# Editing a nanobody against an NAD(P)-binding domain

The target is the NAD(P)-binding domain-containing protein from Gemmatirosa kalamazoonensis.

Target sequence: MARHGVRRLVAVSAGGVGESLDRCSWAVRRMVATANLGVAYRDLAAMEATLAASDLDWCVVRPVTLVDGEPTGRARPVERYGLFSVVRRADVAAFMLAAAESPSLGSRAVMVGSG

Starting nanobody, numbered sequentially along the chain: QVQLVETGGGLVQAGGSLRLSCAASGNISNIDLMGWFRQAPGKQRELVAAIYSNGVPVYADSVKGRFTISRDNTKGSVYLQMNSLKPEDTAVYYCAARRRVRPYIYEVYWGRGTQVTVSS

All structures and binding effects here come from computation rather than measurement.

## CDR2 and CDR3 beside target Trp26 and Phe84

How does V58G, in the binder's CDR2, change binding to the target?

It boosts predicted binding. The starting nanobody cannot be placed reliably on the target, whereas this variant can, with Gly58 just grazing target Trp26. Glycine has no side chain to offer, so the benefit may come from removing bulk or freeing the backbone. This variant becomes the template, the best design so far, on which new edits are made.

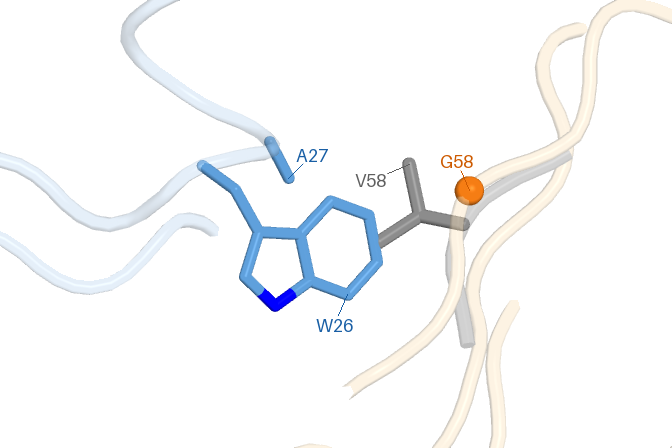
V58G beside target Trp26 and Ala27, with the old side chain in gray, the new in orange and target residues in blue. Throughout, dashed lines are the polar contacts of just the one model drawn; only those that persist from model to model count as bonds in the text.

Is the effect of V108S, in CDR3, on affinity positive, negative, or null?

Strongly negative, by prediction. Binder Val108 rests against target Phe84 and Val86, and with serine there the nanobody has no dependable placement. A small polar side chain probably covers this hydrophobic patch poorly. The template keeps Val108.

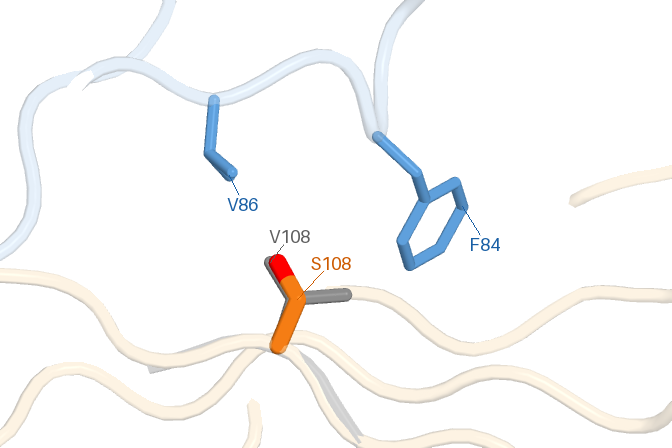
V108S laid onto the template's pose, with target Phe84 and Val86.

How would you characterise the binding outcome of Y59Q, in CDR2?

Predicted binding is essentially unchanged. Tyrosine and glutamine both only brush target Trp26, so there seems little to lose here. Elsewhere, binder Tyr104 comes away from target Leu37 at no evident cost. The edit is not kept.

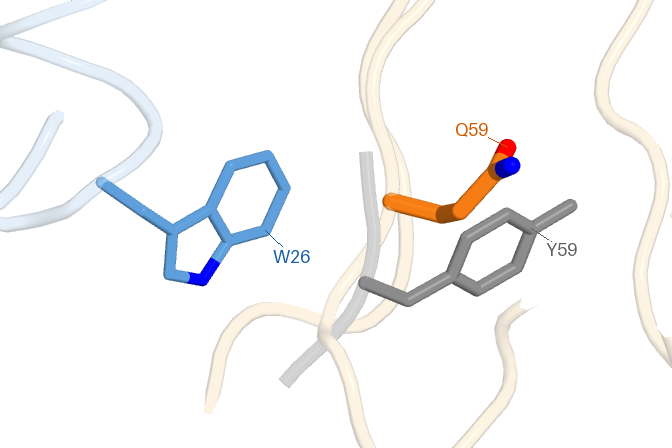
Y59Q beside target Trp26.

Is binding impaired by Y59S?

No, it is predicted to be preserved. Serine skims target Trp26 as tyrosine does, suggesting that the ring contributes little. The template stays as it is.

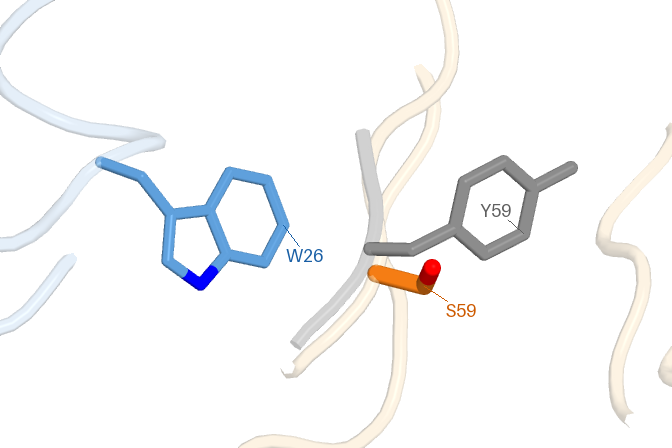
Y59S beside target Trp26.

## Around target Arg30, Thr65 and Leu83

How do P57T in CDR2 and R98K in CDR3 together change binding?

They boost predicted binding greatly. Binder Pro57 has no consistent target contact, while Thr57 hydrogen bonds through its backbone to target Arg30. Binder Arg98 lies against target Phe84. Lys98 keeps that contact, packs against target Thr65, and hydrogen bonds to both Thr65 and the backbone of target Leu83. Binder Tyr104 also settles onto target Ala40.

Lysine's flexible carbon chain and terminal amine plausibly suit this mix of nonpolar surface and hydrogen bond acceptors, but the edits come together, so neither can take the credit. Both enter the template.

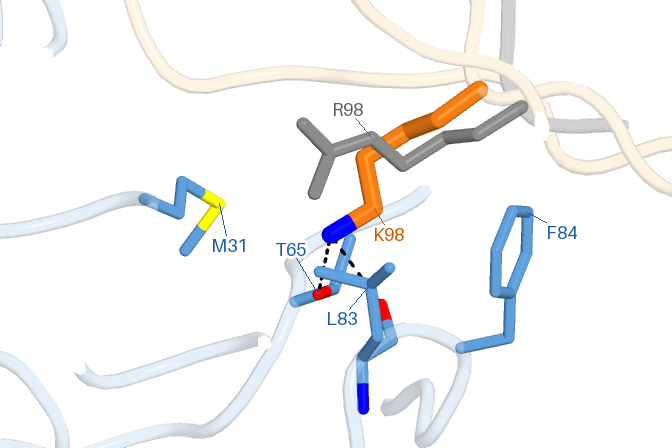
R98K among target Met31, Thr65, Leu83 and Phe84.

Is the effect of L33V, in CDR1, on affinity positive, negative, or null?

Positive, as computed. Binder Leu33 touches target Leu83 and Phe84, while the shorter Val33 touches only Leu83. Losing a contact does not itself explain a gain, though valine may ease crowding around this target loop. Val33 joins the template.

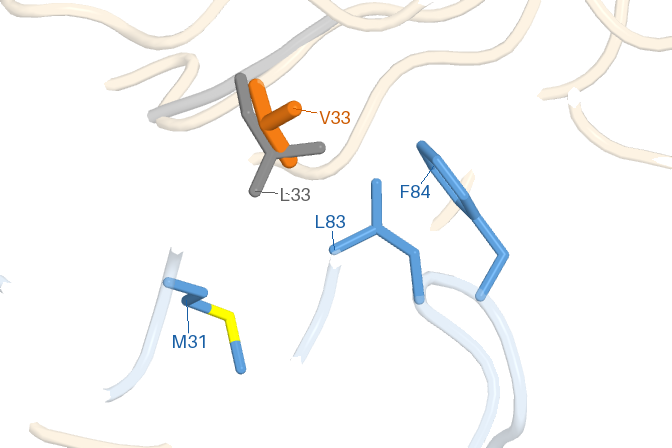
L33V near target Met31, Leu83 and Phe84.

What is the binding outcome of K98R, which restores the original residue?

Modelled binding is about the same. Arg98 keeps the hydrogen bond to target Thr65 and the contact with Phe84. It gives up lysine's packing against target Thr65 and its bond to the Leu83 backbone, but reaches target Met31, while binder Val33 gains contact with target Phe84. These exchanges may balance, and they caution against crediting lysine alone for the earlier gain. The template retains Lys98.

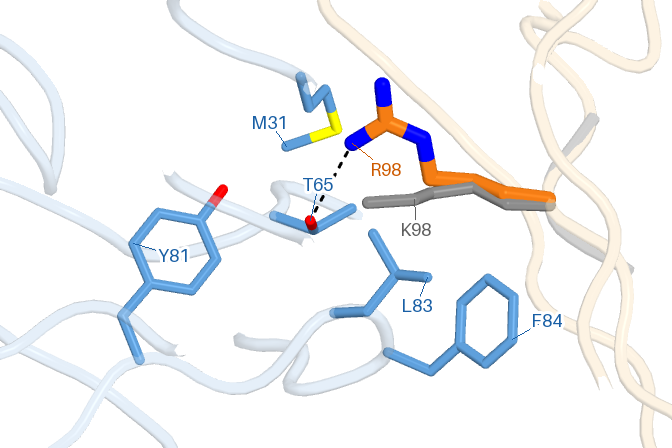
K98R among target Met31, Thr65, Tyr81, Leu83 and Phe84.

Is binding impaired by V56Y in CDR2 combined with A96Y in CDR3?

Yes, predicted binding is severely impaired. Binder position 56 meets target Arg30 either way. Binder Ala96 sits against target Phe84, whereas Tyr96 lies on target Leu83 and hydrogen bonds to its backbone. Binder Lys98 loses its own bond to that backbone, though it gains contact with target Met31, and both Lys98 and binder Val108 part from target Phe84.

A large ring at position 96 may disrupt the cluster around that phenylalanine, although V56Y could share the blame. Neither edit is kept.

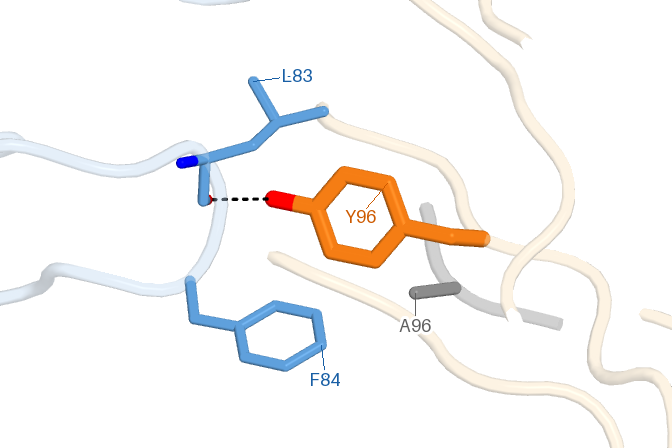
A96Y beside target Leu83 and Phe84.

## The target strand at Thr65 and Leu66

How do the CDR3 edits K98Q and Y106L together change binding?

They erode predicted binding sharply. Gln98 still touches target Phe84 but lacks lysine's contacts with target Thr65 and the Leu83 backbone. Leu106, like Tyr106, rests on target Thr65 and pairs backbone to backbone with target Leu66. The visible losses are at binder position 98, but that does not establish which edit is responsible. The template is unchanged.

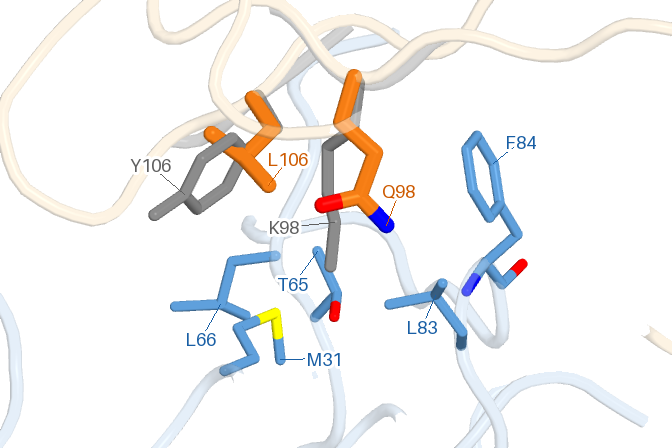
K98Q and Y106L with target Met31, Thr65, Leu66, Leu83 and Phe84.

Is the effect on affinity positive, negative, or null when Y106L is paired with V56T?

The predicted effect is negative. Both positions keep their partners: target Arg30 for Thr56, and target Thr65 and Leu66 for Leu106. However, binder Tyr104 leaves target Ala40, and binder Val108 leaves target Val86. The Tyr106 ring may help hold its CDR3 neighbours in place, though a cost from the more polar Thr56 cannot be excluded. Both edits are dropped.

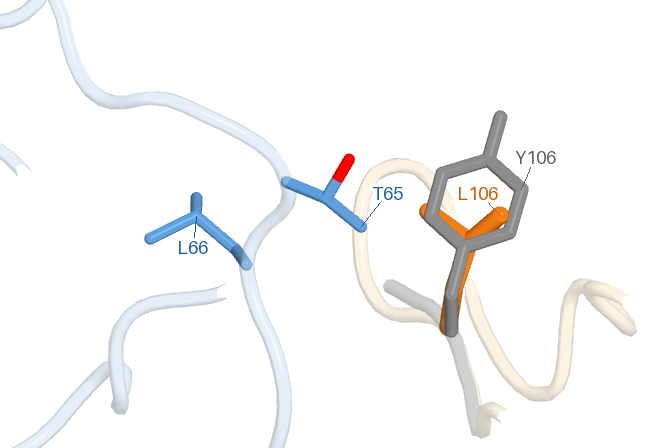
Y106L against target Thr65 and Leu66.

## The target's helical surface, from Trp26 to Ala40

How would you characterise the binding outcome of Y52H, in CDR2?

Binding is expected to be much the same. Binder Tyr52 hydrogen bonds to the backbone of target Ala27 and lies against Arg30 and Met31. Histidine loses the bond and the Arg30 contact but packs against target Met31 and Ala35, while binder Val33 picks up target Phe84. A different ring can apparently cover this surface adequately. Tyr52 stays in the template.

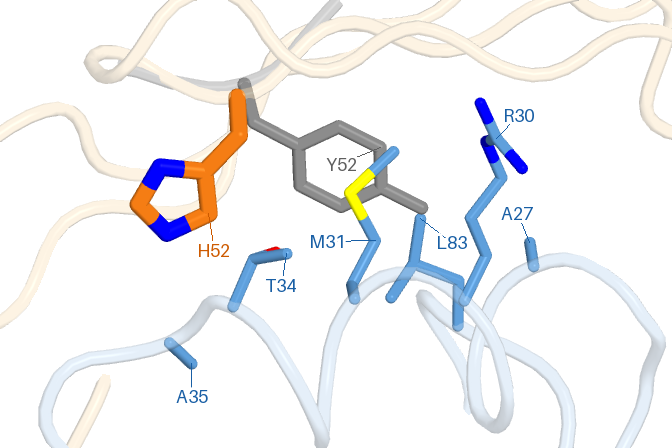
Y52H with target Ala27, Arg30, Met31, Thr34, Ala35 and Leu83.

Is binding impaired by Y52E?

Yes, it is predicted to be impaired. Glutamate loses the hydrogen bond to target Ala27 and makes only glancing contact with target Arg30, Met31 and Thr34. No salt bridge forms despite the nearby arginine. Taken with the histidine variant, this suggests that ring packing is what counts here. The edit is discarded.

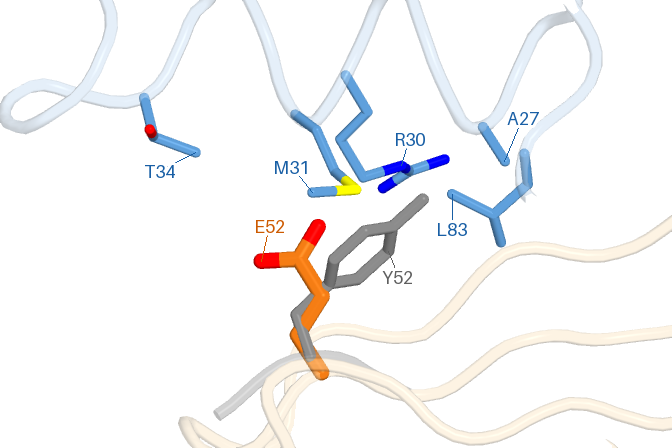
Y52E with target Ala27, Arg30, Met31, Thr34 and Leu83.

How do T57P in CDR2 and Y104L in CDR3 together change binding?

They leave predicted binding about as it is. The restored Pro57 keeps the backbone hydrogen bond to target Arg30, so that bond does not need threonine. Leu104 takes over tyrosine's contact with target Ala40, a small nonpolar surface that either can cover. The template keeps Thr57 and Tyr104.

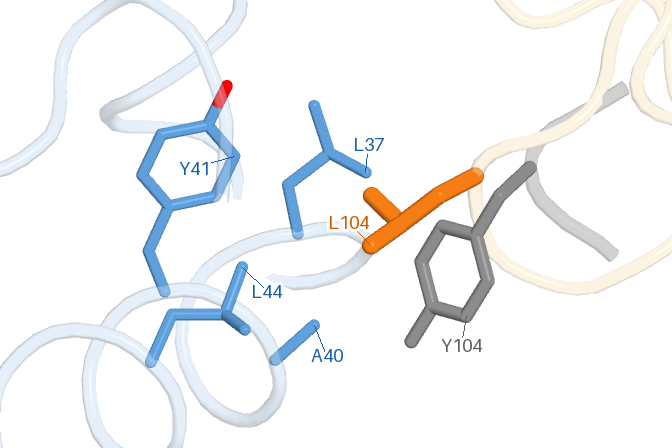
Y104L near target Leu37, Ala40, Tyr41 and Leu44.

Is the effect of G58Y on affinity positive, negative, or null?

Strongly negative in the model. Where Gly58 hardly reaches target Trp26, tyrosine presses against Trp26 and Ala27, and binder Val33 gains contact with target Phe84. Yet binder Thr57 loses its backbone bond to target Arg30. Since valine also fares worse than glycine here, a bulky side chain may keep CDR2 from seating against the helix. Gly58 remains.

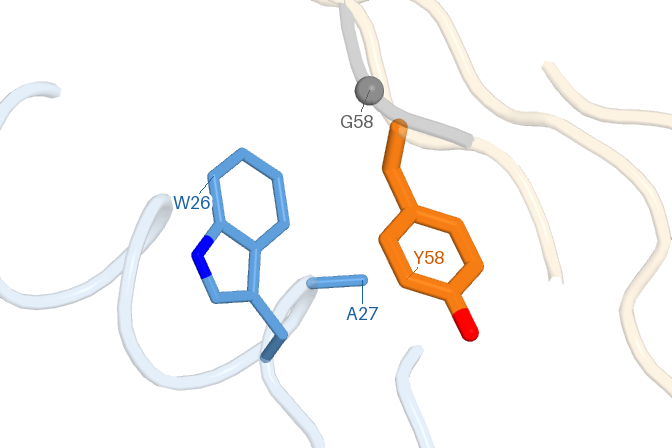
G58Y beside target Trp26 and Ala27.

What is the binding outcome of Y59L?

Computed binding is practically unchanged. Leucine makes the same faint contact with target Trp26 as tyrosine, glutamine and serine. Tolerance of such different side chains suggests a position on the fringe of the interface. The edit is not adopted.

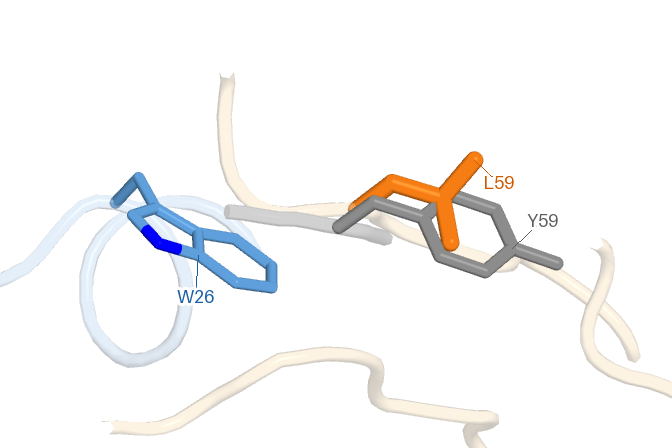
Y59L beside target Trp26.

## CDR3 near target Phe84 and Ala40

Is binding impaired by K98Q alone?

No, predicted binding is preserved. Gln98 stays against target Phe84 while giving up the contacts with target Thr65 and the Leu83 backbone. Binder Val33 gains target Phe84, and binder Val56 loses target Arg30. Lysine's hydrogen bonds therefore look dispensable, and the sharp decline with K98Q and Y106L probably reflects Y106L or the combination. The template still carries Lys98.

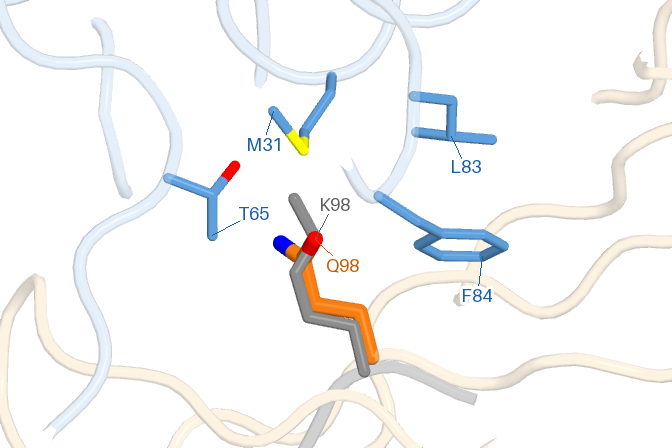
K98Q among target Met31, Thr65, Leu83 and Phe84.

How does A97S, in CDR3, change binding?

It leaves modelled binding much as it is. Both alanine and serine scarcely reach target Phe84, so the added hydroxyl seems to have little to help or disturb. Ala97 is retained.

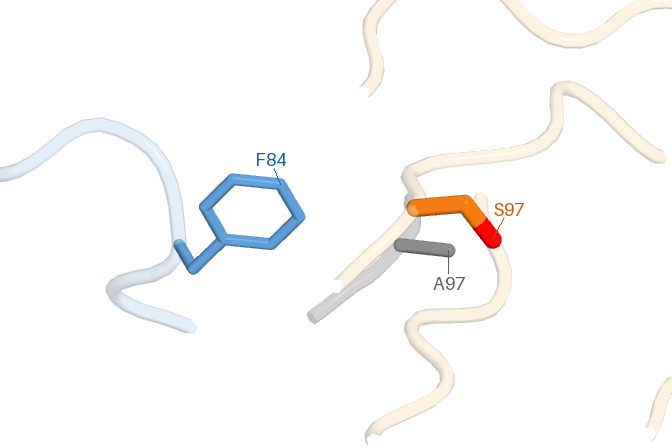
A97S near target Phe84.

Is the effect of A97S together with Y104L positive, negative, or null?

Roughly null for predicted affinity. Ser97 again only skims target Phe84. Leu104 this time gives up the packing against target Ala40 and lightly brushes target Leu37, Tyr41, Leu44 and Leu66, suggesting that the Ala40 contact is not essential. Neither edit is carried forward.

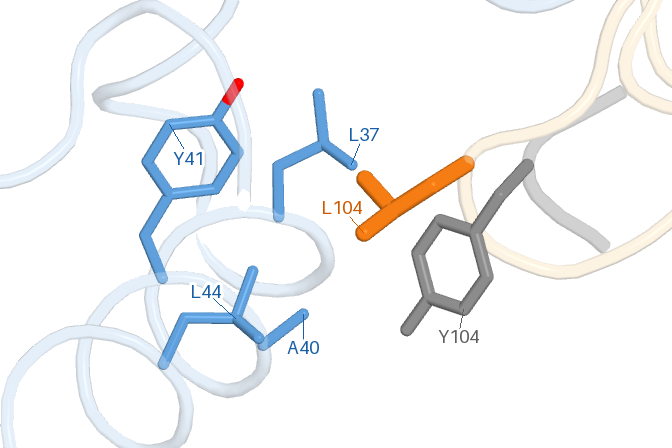
Y104L with target Leu37, Ala40, Tyr41 and Leu44.

## The whole interface

The best design overall carries L33V, P57T, V58G and R98K. It is predicted to bind far better than the starting nanobody, and its interface is modelled with confidence.

Final sequence: QVQLVETGGGLVQAGGSLRLSCAASGNISNIDVMGWFRQAPGKQRELVAAIYSNGVTGYADSVKGRFTISRDNTKGSVYLQMNSLKPEDTAVYYCAAKRRVRPYIYEVYWGRGTQVTVSS

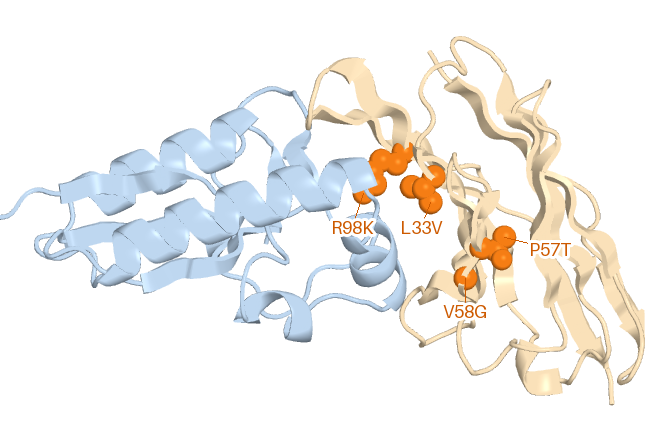
The final complex, with the target in pale blue, the binder in pale orange and the side chains that differ from the start as orange spheres.

What does this target want from a binder?

The predictions favor close nonpolar packing around target Leu83, Phe84 and Val86. Binder Phe37, Ala96, Lys98, Val108 and Trp110 surround the phenylalanine, while binder Val33 and Leu47 meet the leucine. Binder position 108 appears to need a hydrophobic side chain, position 33 does better with valine than leucine, and position 96 is probably best kept small. Position 98 accepts lysine, arginine or glutamine, all of which reach target Phe84.

Against the target's helical surface, they favor glycine at binder position 58, a ring at 52, and a backbone hydrogen bond from 57 to target Arg30. Binder Val56 also meets that arginine, and binder Leu47 and Ala50 cover target Trp26.

Along the target strand, binder Tyr106 pairs with the backbone of target Leu66 and seems worth keeping, although it is never edited alone. Nearby, binder Ile105 rests on target Leu66 and Arg89, and binder Arg102 forms a salt bridge with target Asp68 while lying close to the like charge of Arg89. No variant tests these two positions.

Binder positions 59, 97 and 104 tolerate the replacements tried. The predictions argue against serine at 108, bulk at 58 and glutamate at 52, and, less certainly, against tyrosine at 96 and leucine at 106.